# Designing a minibinder for a bacterial PspA-associated domain-containing protein

The target is a PspA-associated domain-containing protein from bacteria, or possibly one domain of it.

Target sequence: MIIRIMSEGQYRMPSGHLDQLNDLDAQVVLAVAQGDQAHFQTTYAQMLDFVRQQGEPVAATELVESDVILPAPDLELKEAQQLFKGEGIIPG

Starting binder sequence: SKKLTKEKIKNVAGDAVEILILMEKDKEKRNKNRILYIIAIRRAIKIFKEANDKEYDKIIKRLEKLIQ

Predicted complex (target, then binder):
Amino acid sequence: MIIRIMSEGQYRMPSGHLDQLNDLDAQVVLAVAQGDQAHFQTTYAQMLDFVRQQGEPVAATELVESDVILPAPDLELKEAQQLFKGEGIIPG
Amino acid sequence: SKKLTKEKIKNVAGDAVEILILMEKDKEKRNKNRILYIIAIRRAIKIFKEANDKEYDKIIKRLEKLIQ
């Protein structure tokens, strides 16, 4: 699975990590629903750190298409409220 | 965003190119990801304008047409 983090780049993620990624996505959805900016910032940073730690960076020269696109790390709560409306961003 | 570097501008240019390709070639992803793409395009335009470099004038114009 190829995941792009906007403003950062792409990561190749083994499919065995999808359940944990879905759990983190659900936590972001809850934090956004609560309207708590600090909680959202913490949970979204945790989700992105999971991708960075468990994924392998993809060189920009490889020209691979992303399966999933995640918004930039500095996403504002107001923007997140439009993106994380119940289903989350991770497919499945 | 807060600190504009050549590396960040290059990364954002990569974002913009992929979004342009996906919006043209994959209508299902375009519909599903519409809000994400609009946010990313607006942020990319802002970053390219803050770079204040004529090199990005053409990509700015292409991106602006996508959100109008």
């Amino acid at each position: 699975m190829i995941i792009r983090i906007m403003s950062e780049g792409q990561y190749r993620m083994p499919s065995g990590h999808l359940d944990q990624l879905n759990d983190l996505d659900a936590q972001v959805v809850l934090a956004v629903a609560q309207g708590d900016q600090a909680h959202f910032q913490t949970t979204y940073a945790q989700m992105l750190d999971f991708v960075r730690q468990q994924g392998e960076p993809v060189a920009a020269t490889e020209l691979v298409e992303s399966d999933v696109i995640l918004p930039a790390p500095d996403l504002e709560l107001k923007e997140a409220q439009q993106l994380f409306k119940g289903e989350g961003i991770i497919p499945g | 965003s807060k600190k504009l570097t050549k590396e960040k501008i290059k990364n954002v240019a990569g974002d913009a190119v992929e979004i342009l390709i996906l919006m043209e070639k994959d209508k299902e992803k375009r519909n599903k990801n519409r809000i994400l793409y609009i946010i990313a395009i607006r942020r990319a335009i802002k970053i390219f304008k803050e770079a204040n470099d004529k090199e990005y004038d053409k990509i700015i114009k292409r991106l602006e047409k996508l959100i109008q």

Every structure here is a prediction, and every binding outcome is inferred from those models without any measurement.

## The second helix and the loop before it

What happens when the starting binder takes D26E, Y37L and I39V together? Predicted affinity falls sharply, so the starting design remains the current lead. In it, Asp26 sits in a loop near the like-charged target Glu65. On the binder's second helix, Tyr37 grazes target Ile69, and Ile39 rests against target Glu79 and Leu83. The variant cannot be placed reliably on the target, and no one mutation can be blamed.

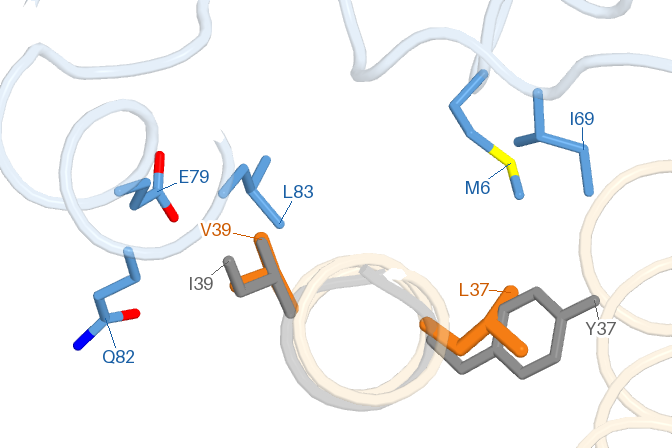
I39V and Y37L near target Met6, Ile69, Glu79 and Leu83, with old side chains in gray, new ones in orange and target residues in blue. The close-ups each come from a single predicted structure, whose polar contacts are dashed; the text follows the consensus of the predictions, so the two can differ.

How does Y37W fare alone? It scores far below the current lead. Tryptophan lies against target Ile69, which tyrosine only brushes, so the contacts do not explain the loss.

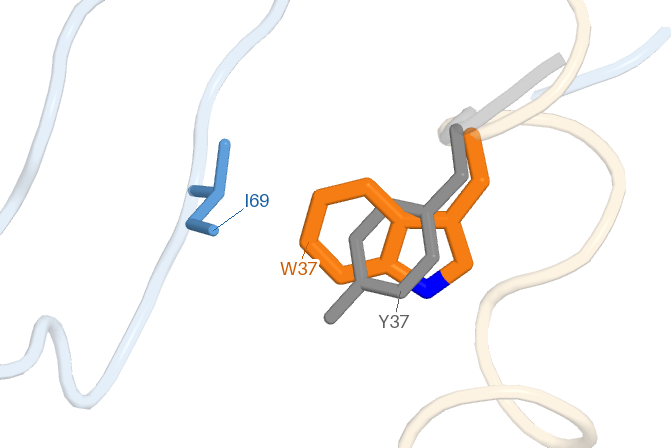
Y37W beside target Ile69.

What does R43K, one positive side chain for another, do? The predicted effect is negative. Binder Arg43 forms salt bridges with target Asp74 and Glu79, and also packs against Asp74 and hydrogen-bonds to its backbone. Lysine keeps only the Asp74 salt bridge. Arginine's broad guanidinium group probably serves several partners at once better than lysine's single amine can.

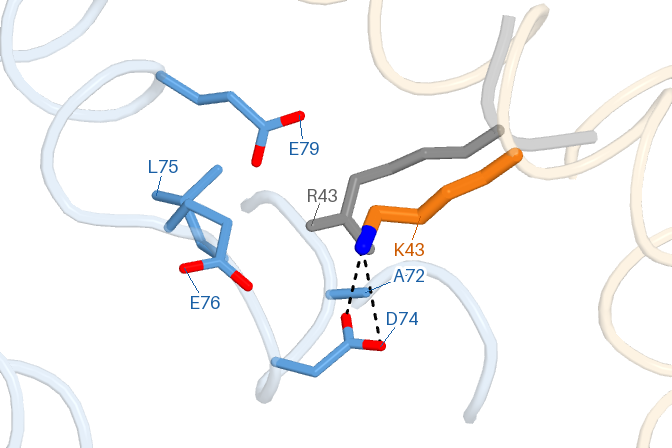
R43K with target Ala72, Asp74, Leu75, Glu76 and Glu79.

Suppose both helices change, through N11K, D15W and L36W? Predicted affinity is much lower, and no dependable binding mode emerges. In the current lead, Asn11 hydrogen-bonds to the backbone of target Ser7 and Glu8, Asp15 pairs with target Arg4, and Leu36 nestles among target Ile69, Pro71 and Leu83. Lost polar bonds or crowding by tryptophan could each be responsible.

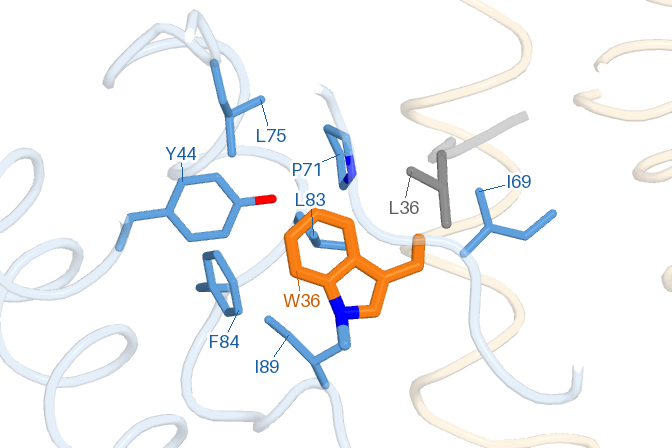
L36W among target residues including Ile69, Pro71, Leu75 and Leu83.

And D26L, in the binder's loop? This mutation is computed to be strongly unfavorable. Removing a negative charge near target Glu65 might be expected to ease repulsion, yet the binder's placement becomes uncertain. The contacts offer no reason why.

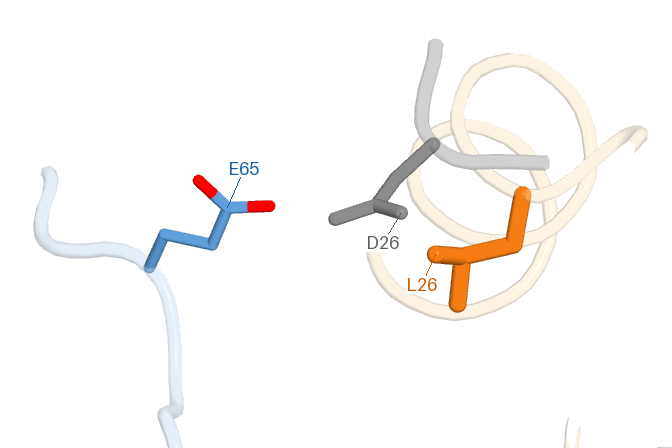
D26L near target Glu65.

## The first helix and its neighbors, around target Arg4 to Glu8

What comes of combining K8Y, G14A and L22I? Predicted affinity rises, and this variant becomes the current lead. Binder Tyr8 leans on target Ser7, which lysine hardly reached. Ala14, like glycine, only skims target Arg4, while Ile22 trades leucine's packing against target Glu65 for a faint touch on target Ile69. Binder Glu18 also stops packing against Arg4, though their salt bridge stays. Tyrosine's contact or alanine's preference for helices may help, but the round cannot separate the mutations.

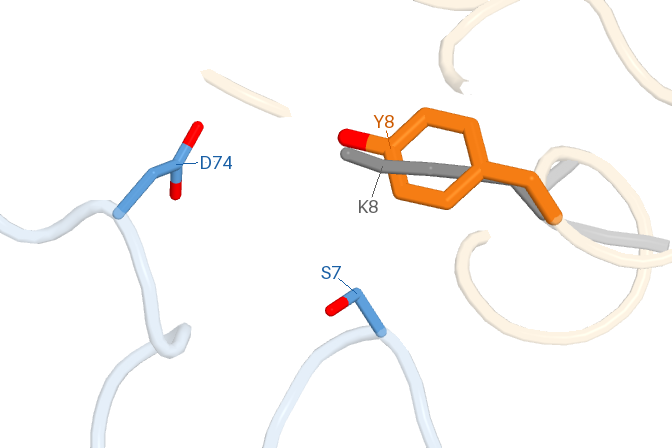
K8Y with target Ser7 and Asp74.

Where do E18D, A40G and R42N take this new lead? Predicted affinity is about unchanged, and they are not kept. Binder Asp18 preserves glutamate's salt bridge to target Arg4 and hydrogen bonds to target Ser66. Position 40 still only grazes target Met6, and position 42 has no lasting contact either way. Elsewhere, binder Asp15 and Ile22 gain packing while Val12 loses it.

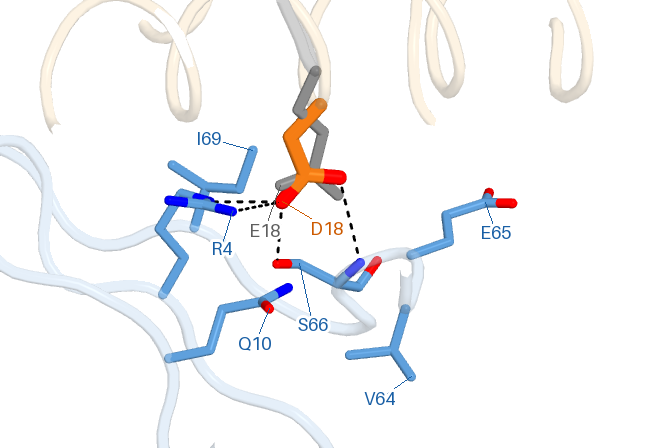
E18D with target residues including Arg4, Gln10, Glu65 and Ser66.

What about Y8S, I19E and R43G? The predicted effect is strongly negative, with no trustworthy model of the complex. The binder gives up the tyrosine on target Ser7, the isoleucine on target Met6 and the arginine bridging target Asp74 and Glu79. A charge beside nonpolar Met6 is plausibly costly, although its share is unknown.

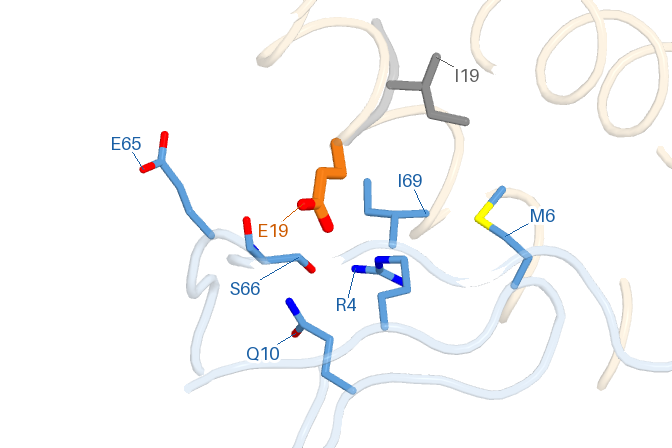
I19E, with the variant laid onto the earlier design's pose, near target Arg4, Met6, Ser66 and Ile69.

How much does N11D, which hardly alters shape, matter? Predicted affinity falls steeply. Binder Asp11 still touches target Ser7, but loses the packing against target Glu8 and the hydrogen bonds to the backbone of both. Asparagine's amide can donate hydrogen bonds and aspartate's carboxylate cannot, which is a likely cause.

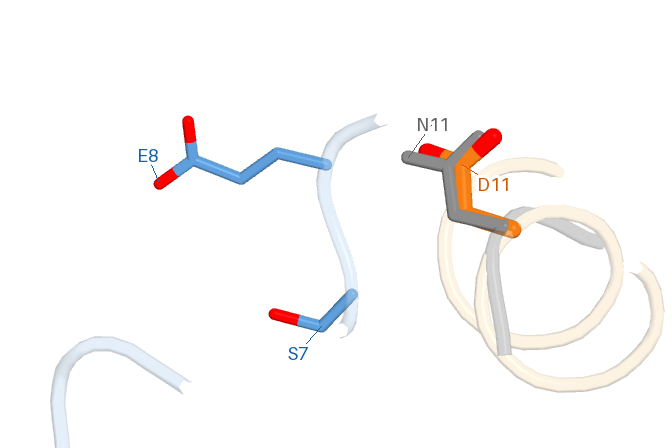
N11D beside target Ser7 and Glu8.

What if N11K comes with A14D and I19W? The variant scores far below the current lead and has no reliable placement. It removes the amide bonded to target Ser7 and Glu8, adds an acid near target Arg4, and puts a bulky ring where isoleucine meets target Met6. Any attraction to Arg4 seems insufficient to compensate.

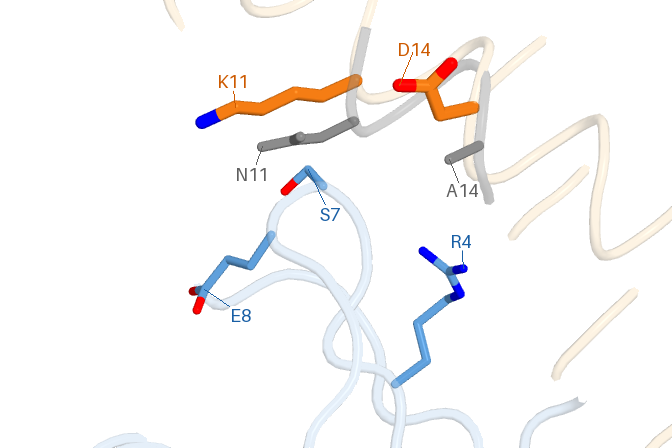
N11K and A14D with target Arg4, Ser7 and Glu8.

What does E18D do without its earlier companions? Predicted affinity is lower. Binder Asp18 keeps the bonds to target Arg4 and Ser66 and adds one to target Gln10. Binder Asp15, Ile19 and Ile22 gain packing, but Asn11, Val12 and Ile39 lose it against target Glu8, Ser7 and Glu79, respectively. Perhaps the shorter side chain shifts the binder to reach its partners, a cost that A40G or R42N may have offset before.

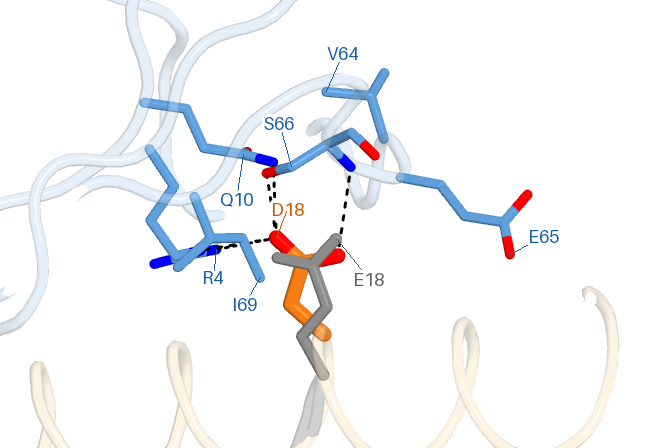
E18D alone, with target Arg4, Gln10, Ser66 and Ile69.

## Across both helices, from target Met6 to Leu83

How do N11R, I39R and A40M work together? The combination is computed to be highly unfavorable. Binder Arg39 gains a salt bridge to target Glu79 but leaves target Leu83, and Met40 reaches target Met6, Ile69, Leu70 and Pro71. Meanwhile, binder Arg11 lacks asparagine's backbone bonds, and Val12 and Leu36 lose packing. The new contacts apparently do not repay those losses.

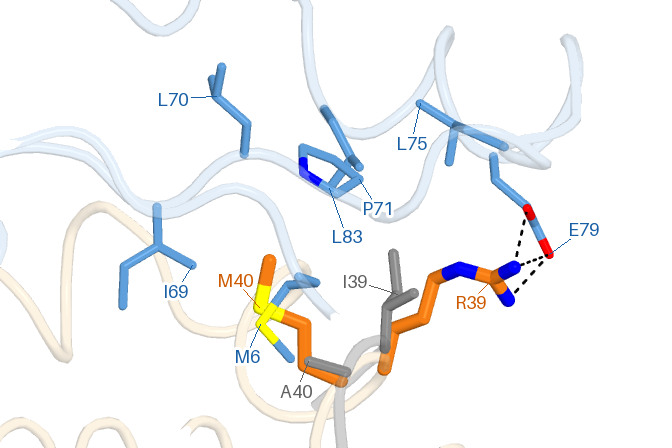
I39R and A40M with target Met6, Ile69, Pro71, Glu79 and Leu83.

What follows from I35T, I39F and I45L? The variant scores about level with the current lead, which stays in place. Binder Thr35 largely lets go of target Gln82 and Leu83, while Phe39 keeps target Glu79 and Leu83 and adds target Leu75. Position 45 has no steady contact before or after. Near target Glu65, binder Lys29 gains a salt bridge and Asp26 brings a like charge close. These gains and losses may cancel.

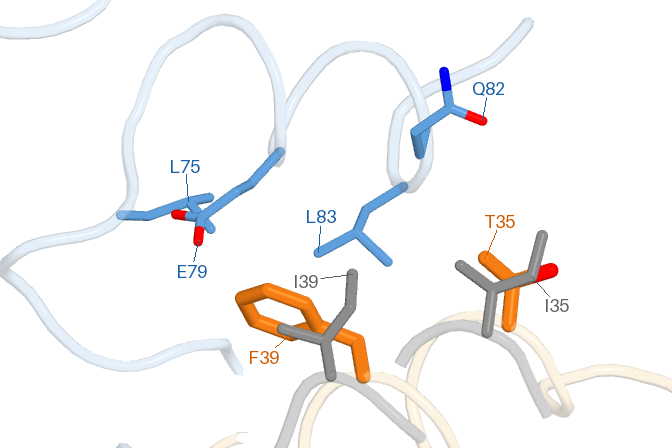
I39F and I35T with target Leu75, Glu79, Gln82 and Leu83.

And if the mutations are N11S, E18Y and I22V? Predicted affinity falls a long way. Binder Ser11 loses the backbone bonds to target Ser7 and Glu8. Tyr18 lies against target Arg4 and Ile69, but forfeits the salt bridge and the hydrogen bonds to target Ser66, and Val22 makes no lasting contact. Losing both polar anchors probably outweighs the salt bridge gained between binder Lys29 and target Glu65.

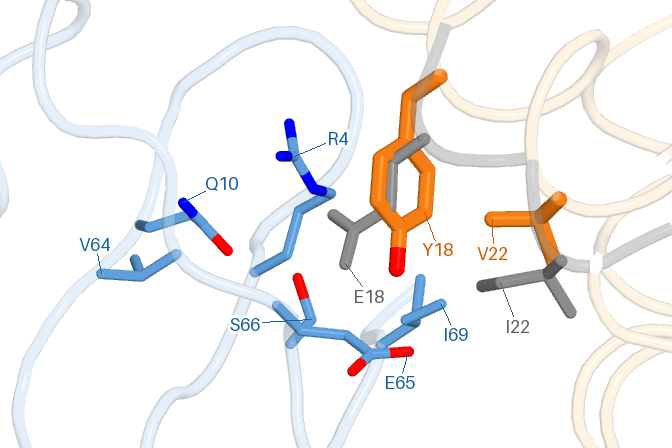
E18Y and I22V with target Arg4, Glu65, Ser66 and Ile69.

## The target's loops at Glu65, Ser7 and Asp74

What does I21H do at a position with no steady target contact? The predicted effect is positive, and the variant becomes the current lead. Binder His21 only just reaches target Glu65. A polar side chain may suit this acidic edge better than isoleucine, but so faint a contact does not establish the cause.

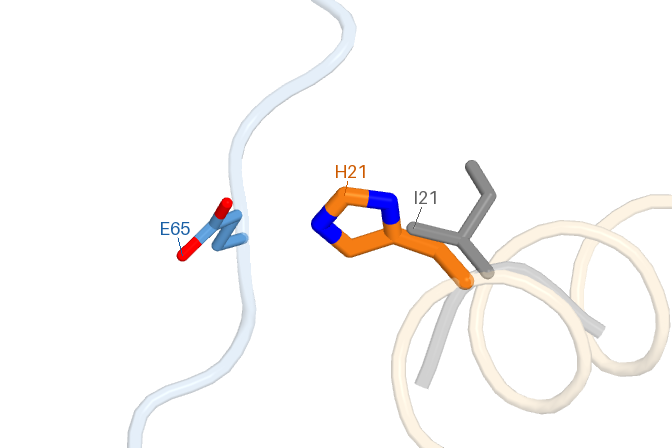
I21H near target Glu65.

With His21 in place, how do Y8S, N11H and I19M fare? Predicted affinity is far lower. Binder Ser8 and Val12 lose their packing against target Ser7, and His11 bonds to the backbone of target Glu8, whereas asparagine in this lead bonds to Ser7. Binder Met19 adds contact with target Ile69, and His21 gains a hydrogen bond to target Glu65. The looser hold on Ser7 may matter more than these additions.

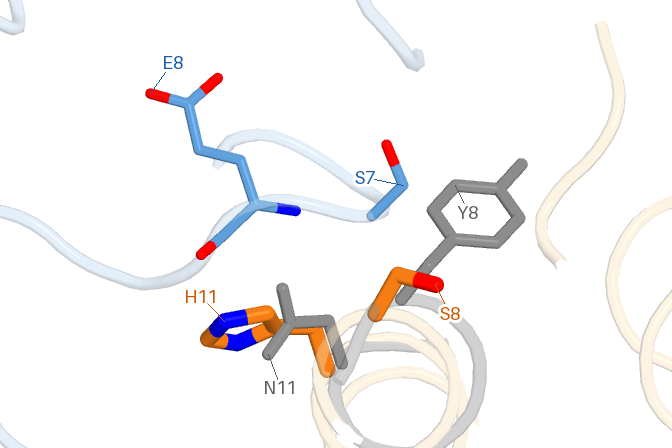
N11H and Y8S with target Ser7 and Glu8.

What about the uncharged substitution R43Q? It is computed to be unfavorable. Binder Gln43 settles against target Pro71 and Ala72 and hydrogen-bonds to the Ala72 backbone, but the links to target Asp74 and Glu79 disappear. Together with the lysine result, this suggests that engaging both acids matters.

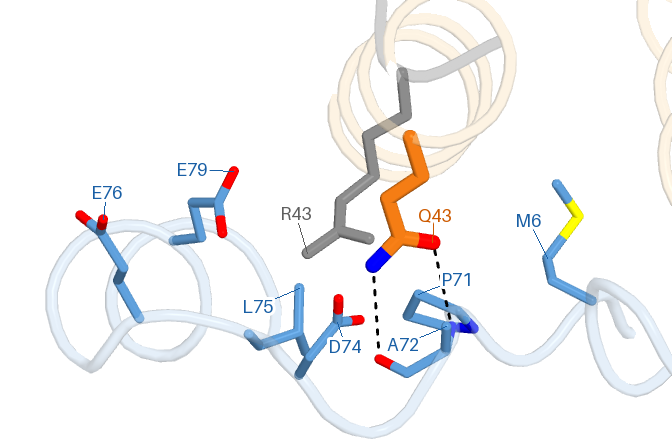
R43Q with target Pro71, Ala72, Asp74 and Glu79.

How does the binder respond to E18I, I19F and L36V? It scores far below the current lead, and its position on the target is uncertain. Binder Ile18 cannot make glutamate's bonds to target Arg4 and Ser66, Phe19 adds bulk by target Met6, and Val36 has less reach toward target Ile69, Pro71 and Leu83. Any of these could contribute.

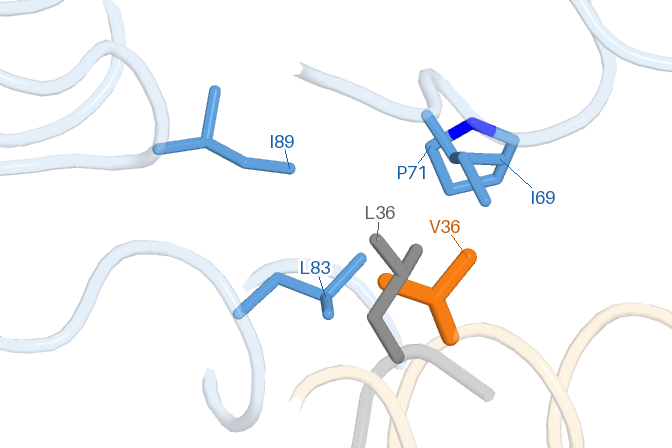
L36V with target Ile69, Pro71, Leu83 and Ile89.

## The whole interface

The best design carries K8Y, G14A, I21H and L22I. Its predicted affinity is higher than the starting binder's, and its interface is modelled with confidence.

Final binder sequence: SKKLTKEYIKNVAADAVEILHIMEKDKEKRNKNRILYIIAIRRAIKIFKEANDKEYDKIIKRLEKLIQ

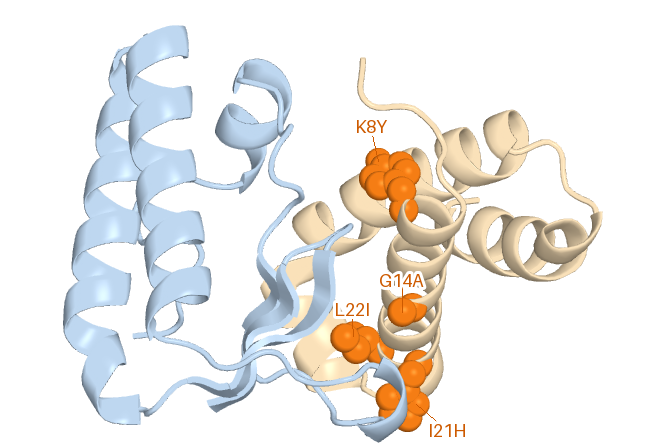
The final complex, with the target in pale blue, the binder in pale orange and the side chains that differ from the start as orange spheres.

So what does this target want from a binder? The predictions favor precisely fitted polar side chains: Asn11 for the target backbone at Ser7, Glu18 for target Arg4 and Ser66, and Arg43 for target Asp74 and Glu79. At each position, even a close chemical relative lowers predicted affinity when tried alone. Binder Asp15 also pairs with target Arg4, though no round isolates it.

Around these anchors, the models favor moderately sized nonpolar side chains: Ile19 on target Met6, Leu36 among target Ile69, Pro71 and Leu83, and Ile35 and Ile39 against target Gln82 and Leu83. That evidence comes from combined mutations, and positions 35 and 39 show some latitude. At the binder's edges, the predictions favor His21, and Tyr8, Ala14 and Ile22 as a group.

They argue against trading the polar anchors for extra packing, against tryptophan at binder position 37, and against leucine in place of binder Asp26. On this target, an added contact or a removed repulsion does not by itself mean higher predicted affinity.